# Antibody design against a cold-shock protein

The starting design is an antibody Fv that sits across the exposed aromatic face of a cold-shock protein from Pseudomonadota.

Target: MPNGRVKWFNDLKGFGFIEPDGGGPDIFAHFSAIAMEGFKTLKEGARVSYEVNEGPKGLLATNIRTADASPVASSEAPPAA

Starting design: VH: QVQLVQSGAEVKKPGSSVKVSCKASGGIFIKNDYSWVRQAPGQGLEWMGWIIAIADITNYAQKFQGRVIITADESSNTAYMELNSLKSEDTAVYYCAKDRNGGSGRRSRDSGDDDEIWGQGTMVTVSS VL: DIVLTQTPLSLPVSLGDQASISCRSSQSLLTSNRISLFHWYLQKPGQSPKLLIYKVSNRDSGVPDRFSGSGSGTDFTLKISRVEAEDLGVYFCSQELAYPDQTFGAGTKLELK

This is the structural model for those sequences.
């Protein structure tokens, strides 16, 4: 999964861009692609992981997740089936 | 530095449509959002809507919902605003604007792409 | 809809004067946990509007430090410490907090006595 930092995000319009860690073009981020519960936004400078898809006019991020600043918020993931 | 150049003045009959163009240069067109604002003679400013160019996501003011269509064409670096079913009350100068990018601090955004830029305006006159 | 009420509507000045323009919002712009999206624009005669101050108090690129913005809640103020000829025109306040996007005040004309 690619990693990057949020370059900026406009909370009102619900979009922004991610700078990939490995370089290359900025990746478009829309609030609907954020894989978290609650109010879907990104903070400028936040570390994120995401998937990259080709959109009609550029690279789009999907399944965007922030780096959890509280890694002990859950014990462990349930065992795979 | 980003510049926005709009199409020329138009005179239209009631009931017709107008499509105003807004050509961007000096930046990365597709990464911006563009707003349309109008100003009737001697009046204040009235927001019409915006588009996020890369995603073709639009939002229109309620007053114009159903009459306005905002589009973006990356091949020509041009945003468009089409207003249908024109009335004399639609006589105004129509502006496009590239909204300011970035969050609250403007931290890593001192490039021209971060600035809010307005086109020169397009006069649309609706008369019989 | 959020209504912005500007006062005065006309502000005659002499060059070198201080000037103060007020904008009052019909709703508090402090109701969210987010940055206040309140701005000031200047429209000079025959020109398009230009952003001056964004998010209450931040000067836009190239705006002289004689311009300052302040306020909170429902009351906001733009001040010009020493008016110059290039400052003449119509000043608009605006807000972007309400959904859908942006509304504007009616404007304040800064003009020579």
């Amino acid at each position: 999964m690619p990693n990057g930092r949020v370059k900026w995000f406009n909370d009102l319009k619900g979009f922004g861009f991610i700078e990939p860690d490995g370089g290359g073009p900025d990746i478009f981020a829309h609030f609907s692609a954020i894989a978290m519960e609650g109010f879907k936004t990104l903070k400028e400078g936040a570390r994120v992981s995401y998937e990259v898809n080709e959109g009609p006019k550029g690279l789009l991020a999907t399944n965007i997740r922030t780096a959890d600043a509280s890694p002990v918020a859950s014990s462990e993931a349930p065992p795979a089936a | 530095q980003v510049q926005l150049v709009q199409s020329g003045a138009e005179v239209k009959k009631p009931g017709s449509s107008v499509k105003v163009s807004c050509k961007a240069s000096g930046g990365i067109f597709i990464k911006n959002d563009y707003s349309w604002v109008r100003q009737a003679p001697g009046q204040g400013l009235e927001w019409m809507g915006w588009i996020i160019a890369i995603a073709d996501i639009t939002n229109y003011a309620q007053k114009f919902q159903g009459r306005v269509i905002i589009t973006a064409d990356e091949s020509s670096n041009t945003a468009y605003m089409e207003l249908n079913s024109l009335k004399s009350e639609d006589t105004a100068v129509y502006y496009c604007a590239k909204d300011r990018n970035g969050g609250s601090g403007r931290r890593s955004r001192d490039s021209g792409d971060d600035d809010e830029i307005w086109g020169q305006g397009t006069m649309v006159t609706v008369s019989s | 809809d959020i209504v912005l009420t500007q006062t005065p509507l006309s502000l005659p000045v002499s060059l070198g004067d201080q000037a103060s323009i007020s904008c009052r919002s019909s709703q508090s712009l402090l109701t969210s946990n987010r940055i206040s999206l309140f701005h000031w624009y200047l429209q000079k005669p025959g020109q398009s509007p230009k952003l001056l101050i964004y998010k209450v108090s931040n000067r836009d690129s190239g705006v002289p430090d004689r311009f300052s913005g302040s306020g909170s809640g429902t009351d906001f103020t733009l001040k010009i410490s020493r008016v110059e000829a290039e400052d003449l025109g119509v000043y608009f306040c605006s807000q972007e907090l309400a959904y859908p996007d942006q509304t504007f005040g009616a404007g304040t004309k800064l003009e020579l006595k």

All structures and binding effects here are computed, and none has been tested experimentally. Heavy- and light-chain residues carry the prefixes H: and L:, and target residues have none. Numbering is sequential along each chain.

In CDR-H2, H:Ile52 and H:Ile54 together cover Phe15, Phe17 and Phe28 on the target's strands. Salt bridges surround this patch: H:Lys31 with Asp26, H:Asp56 with Lys57, and both H:Asp33 and H:Asp99 with Lys13. CDR-H3 also reaches Trp8, while the light chain meets Leu12.

## The light-chain edge and the Lys57 loop

The first mutant, L:R34Y, replaces a CDR-L1 arginine that has no consistent target contact. The edit is predicted to be neutral, and the starting design remains the running best. Tyrosine finds no partner either, which probably explains the tolerance.

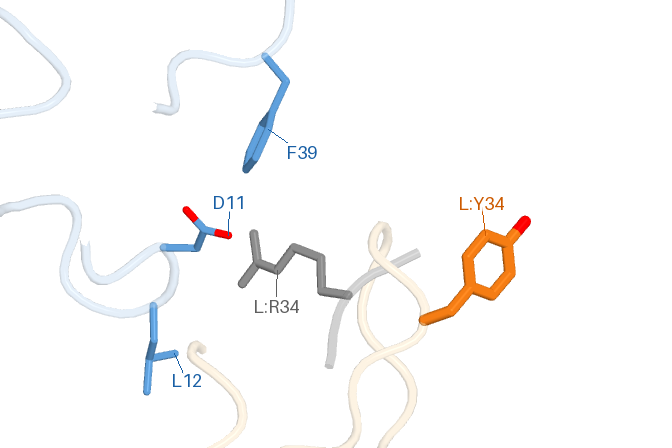
L:R34Y with Asp11, Leu12 and Phe39, showing the old side chain in gray, the new one in orange and target residues in blue. Dashes in these pictures mark polar contacts in a single prediction; the text counts only contacts that most of the models share.

H:D56G removes the CDR-H2 carboxylate that pairs with Lys57. It is predicted to diminish binding and is dropped. The complex cannot be modeled reliably, but losing a salt bridge and loosening the loop are plausible costs.

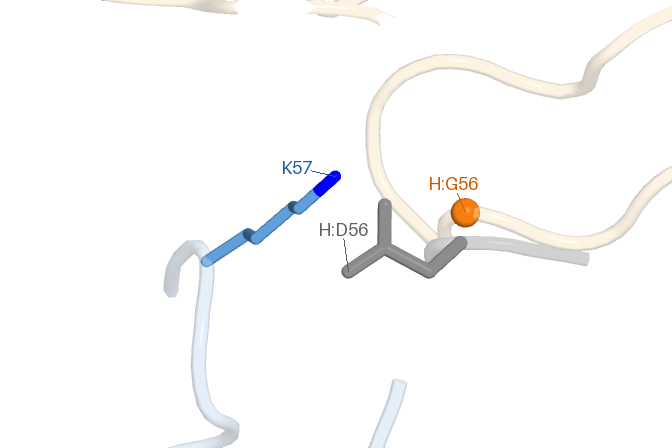
H:D56G with the target's Lys57.

Nearby, H:A53V enlarges a residue whose backbone hydrogen-bonds to Lys57. This edit is predicted to be beneficial and enters the running best. Valine only grazes Lys57, but the framework residue H:Glu74 gains a salt bridge to it, so the benefit may be indirect.

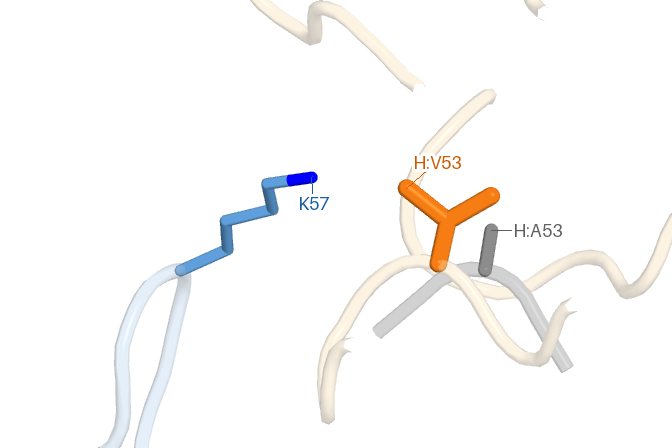
H:A53V with the target's Lys57.

## CDR-H3 and the target's Trp8 to Phe15 segment

H:G103R puts a long, charged side chain where glycine brushes Trp8, Phe9 and Asn10. The mutant is predicted to impair binding and is set aside. No dependable structure emerges; arginine may be too bulky, or the loop may need glycine's flexibility.

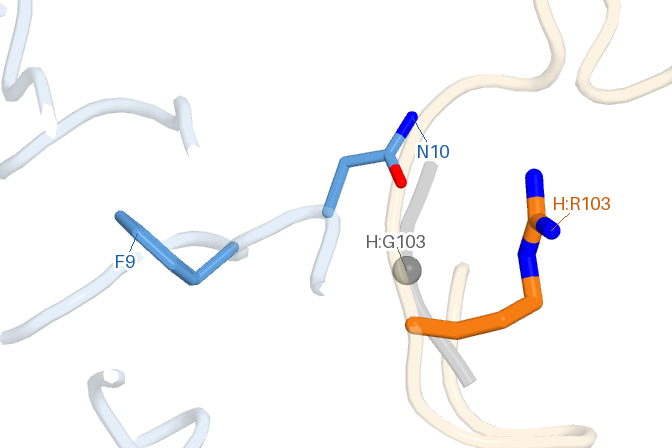
H:G103R with the target's Phe9 and Asn10.

In CDR-L1, L:L37Q swaps a leucine resting against Leu12 for a polar residue. Predicted binding is essentially unchanged, so leucine stays. Glutamine keeps the contact, suggesting that it does not require a hydrophobic side chain.

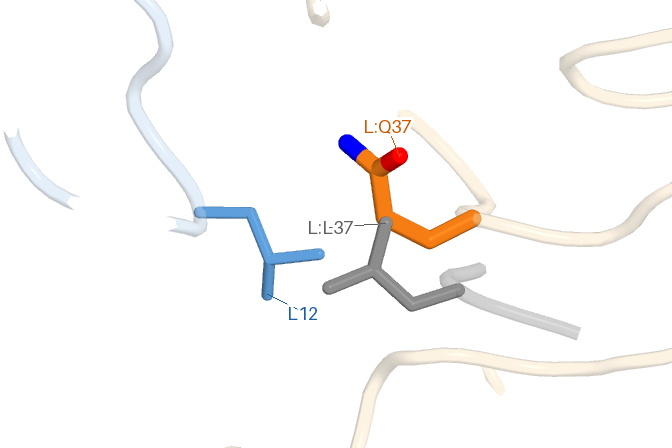
L:L37Q with the target's Leu12.

H:G105R alters a CDR-H3 glycine with no persistent target contact. It is predicted to be neutral and is not kept. The binder shifts and H:Ile54 gains a backbone hydrogen bond with Lys57, but the arginine itself stays unengaged.

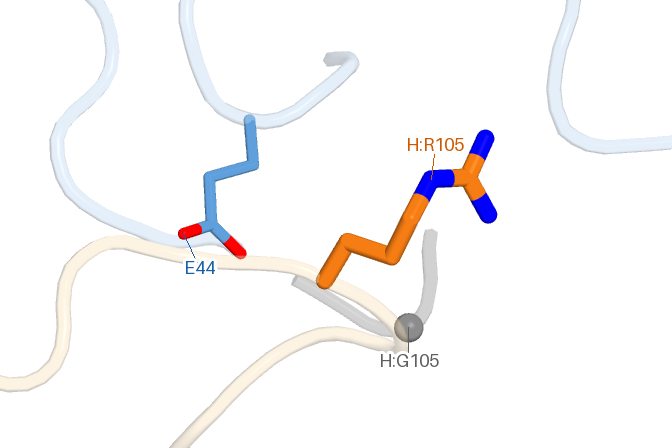
H:G105R with the target's Glu44, the old binder laid onto the new pose.

H:D99V removes the charge from a CDR-H3 aspartate that only lightly touches Lys13 in the running best. It is predicted to be strongly deleterious and is discarded. With no trustworthy model, the cause is uncertain. The aspartate may support the loop's shape as well as offsetting the lysine's charge.

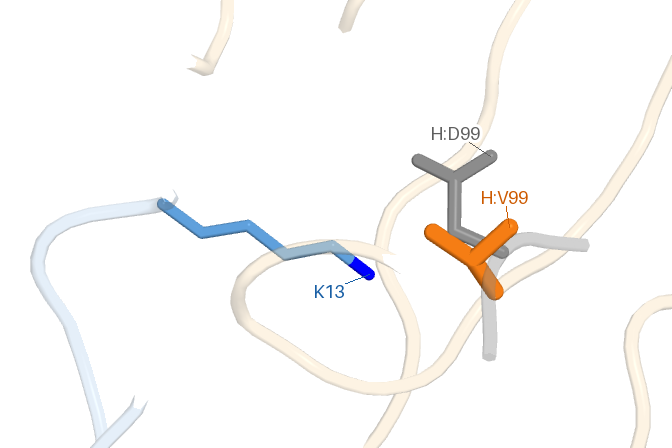
H:D99V with the target's Lys13, the mutant laid onto the earlier design's pose.

H:D33S shortens a CDR-H1 residue that contacts Phe15 and forms a salt bridge with Lys13. The edit is predicted to boost binding greatly, and this mutant becomes the running best. Serine retains the Phe15 contact and gives up the salt bridge. As the binder shifts, H:Asp99 settles against Lys13, and backbone hydrogen bonds link H:Ile54 to Lys57 and H:Arg100 to Asn10. A small, uncharged residue probably fits better beside the aromatic ring and lets the surrounding loops engage.

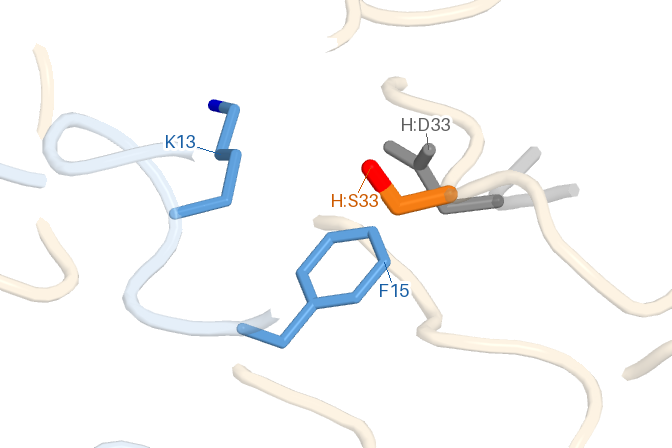
H:D33S with the target's Lys13 and Phe15.

H:N101P places proline where asparagine lies against Trp8. The predicted effect is neutral, and asparagine is retained. Proline also meets the tryptophan, so this contact seems not to need an amide.

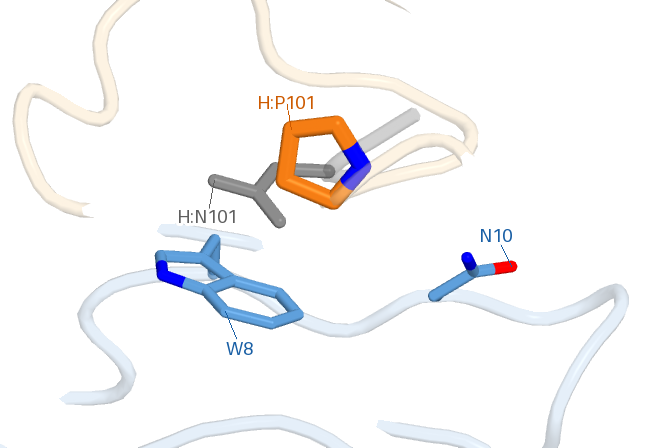
H:N101P with the target's Trp8 and Asn10.

## The aromatic face and its rim

H:K31D reverses a charge in CDR-H1. The lysine lies against Phe17 and forms a salt bridge with Asp26, though it is also near the like-charged Lys7. Reversal is predicted to diminish binding and is not adopted. The binder moves and aspartate keeps only the Phe17 contact, suggesting that pairing with Asp26 outweighs any repulsion from Lys7.

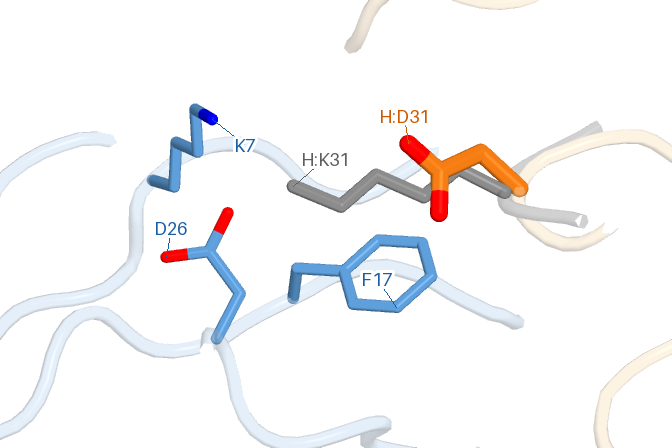
H:K31D with the target's Lys7, Phe17 and Asp26.

H:K31M gives the same position a long, uncharged side chain. This too is predicted to impair binding, so lysine stays. Methionine reaches both Phe17 and Asp26 but cannot form the salt bridge, and the one between H:Asp56 and Lys57 also disappears. Length alone appears insufficient.

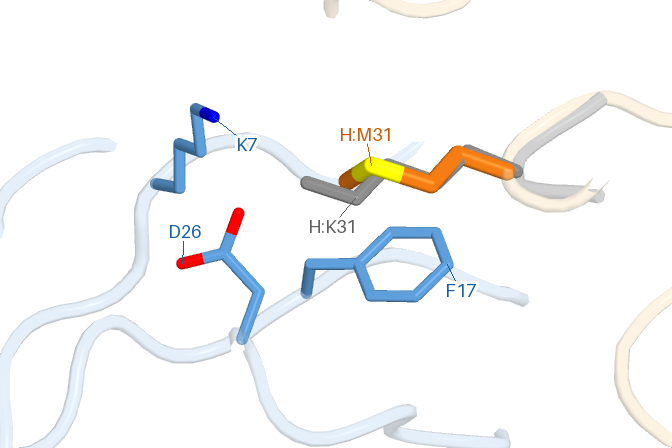
H:K31M with the target's Lys7, Phe17 and Asp26.

H:I54V trims a carbon from the CDR-H2 residue that touches Phe17, Phe28, Lys57 and Gly58. The mutant is predicted to be deleterious and is left behind. Valine preserves the backbone hydrogen bond with Lys57 but loses Phe17 and Gly58, probably leaving the site underfilled.

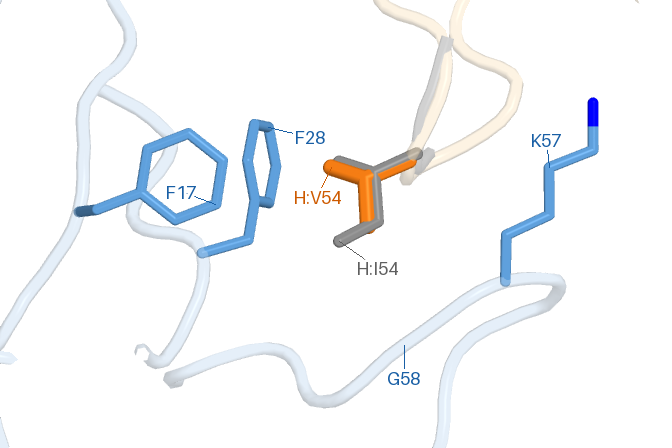
H:I54V with the target's Phe17, Phe28, Lys57 and Gly58.

H:K31S puts a short, polar residue in place of the lysine spanning Phe17 and Asp26. It is predicted to diminish binding sharply, and the running best stands. Serine touches only Phe17, and the H:Asp56 salt bridge is lost, although L:Leu37 gains contact with Phe39. All three replacements forfeit the Asp26 pairing, a likely shared cost. The contacts do not clearly explain why serine fares worst.

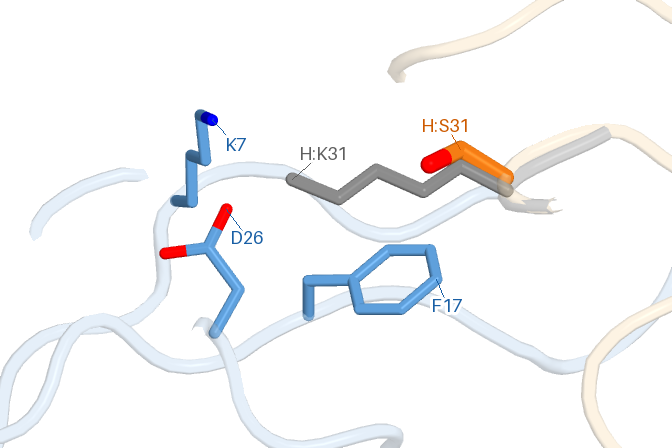
H:K31S with the target's Lys7, Phe17 and Asp26.

## Around Leu12, Lys13 and Phe15

H:D99E lengthens the aspartate now lying against Lys13 while preserving its charge. The edit is predicted to impair binding and is not carried forward. Glutamate still touches Lys13, so the contacts leave the loss unexplained. Taken with the valine mutant, it suggests that both charge and length matter.

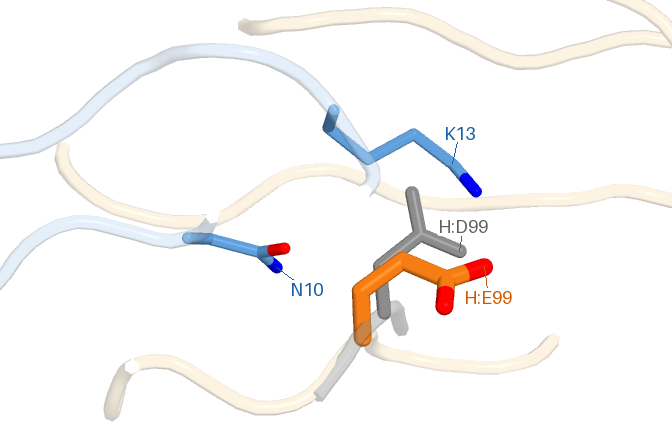
H:D99E with the target's Asn10 and Lys13.

L:L37D introduces a carboxylate at the leucine bordering Leu12. It is predicted to improve binding and joins the running best. Aspartate holds that contact while new ones appear: H:Trp50 with Phe15, H:Arg109 with Lys7, and L:Ala98 with Leu12. It makes no salt bridge with the target, so the gain may come from how the neighboring loops settle.

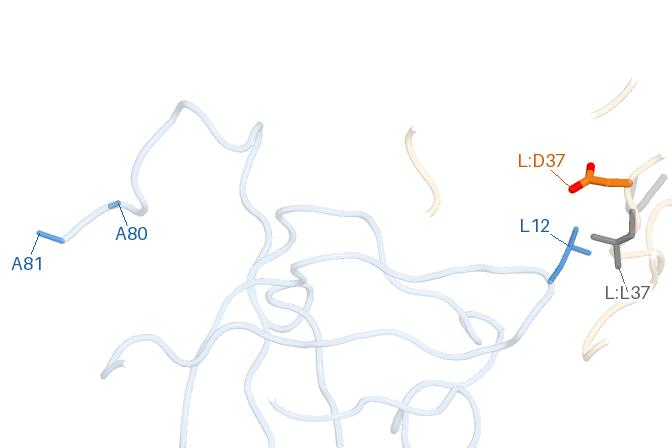
L:L37D with the target's Leu12, Ala80 and Ala81.

L:D37Q exchanges that aspartate, still beside Leu12, for a longer, uncharged amide. The change is predicted to be deleterious, and aspartate remains. Glutamine touches Leu12, but the contacts just gained elsewhere vanish. This fits its earlier tie with leucine: only aspartate seems to support the wider interface.

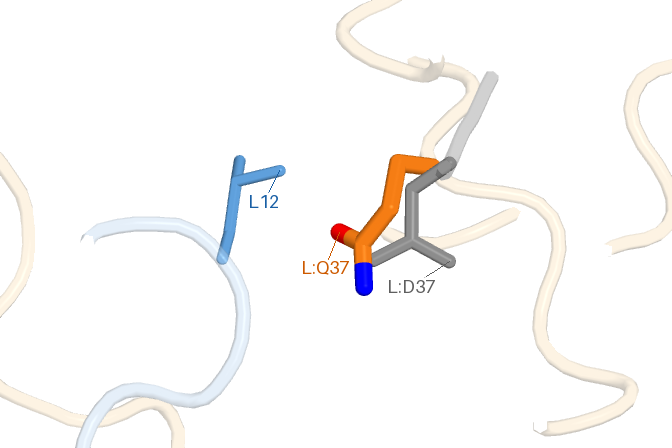
L:D37Q with the target's Leu12.

H:I52R replaces the CDR-H2 isoleucine that covers Phe15 and Phe28. Arginine is predicted to impair binding severely and is not kept. Its placement cannot be modeled with confidence, but a long, charged side chain probably fits poorly in this hydrophobic patch.

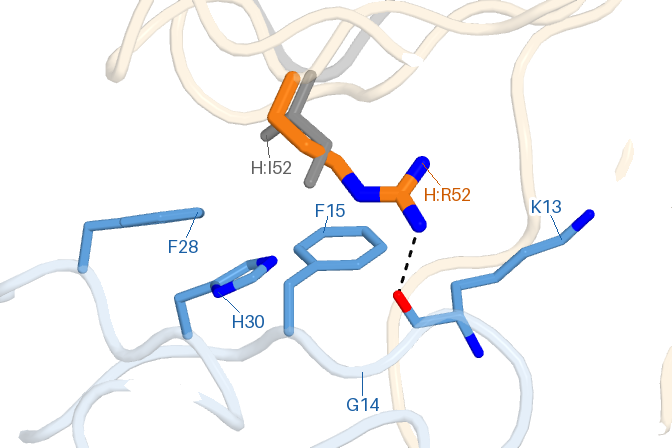
H:I52R with the target's Lys13, Gly14, Phe15, Phe28 and His30.

## The whole interface

The best design overall carries H:D33S, H:A53V and L:L37D. Its interface is modeled with confidence, and it is predicted to bind far better than the starting design.

Final design: VH: QVQLVQSGAEVKKPGSSVKVSCKASGGIFIKNSYSWVRQAPGQGLEWMGWIIVIADITNYAQKFQGRVIITADESSNTAYMELNSLKSEDTAVYYCAKDRNGGSGRRSRDSGDDDEIWGQGTMVTVSS VL: DIVLTQTPLSLPVSLGDQASISCRSSQSLLTSNRISDFHWYLQKPGQSPKLLIYKVSNRDSGVPDRFSGSGSGTDFTLKISRVEAEDLGVYFCSQELAYPDQTFGAGTKLELK

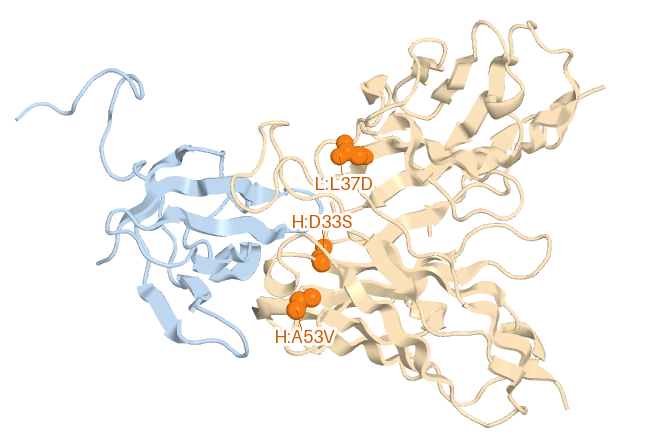
The final complex, with the target pale blue, the binder pale orange and the side chains that differ from the start as orange spheres.

The predictions favor a hydrophobic center over Phe15, Phe17 and Phe28, supplied by H:Ile52 and H:Ile54, with a small, uncharged serine at H:33. At the rim they favor matched charges: H:Lys31 for Asp26, H:Asp56 for Lys57, and H:Asp99 for Lys13. Valine at H:53 and aspartate at L:37 appear to help through contacts made by other residues, while L:34, H:101 and H:105 tolerate the replacements tried.

The modeled results argue against arginine at H:52 or H:103, a shorter side chain at H:54, removing the matched charges, or lengthening H:Asp99. A salt bridge is not always worth keeping, however: at H:33, the predictions favor giving one up.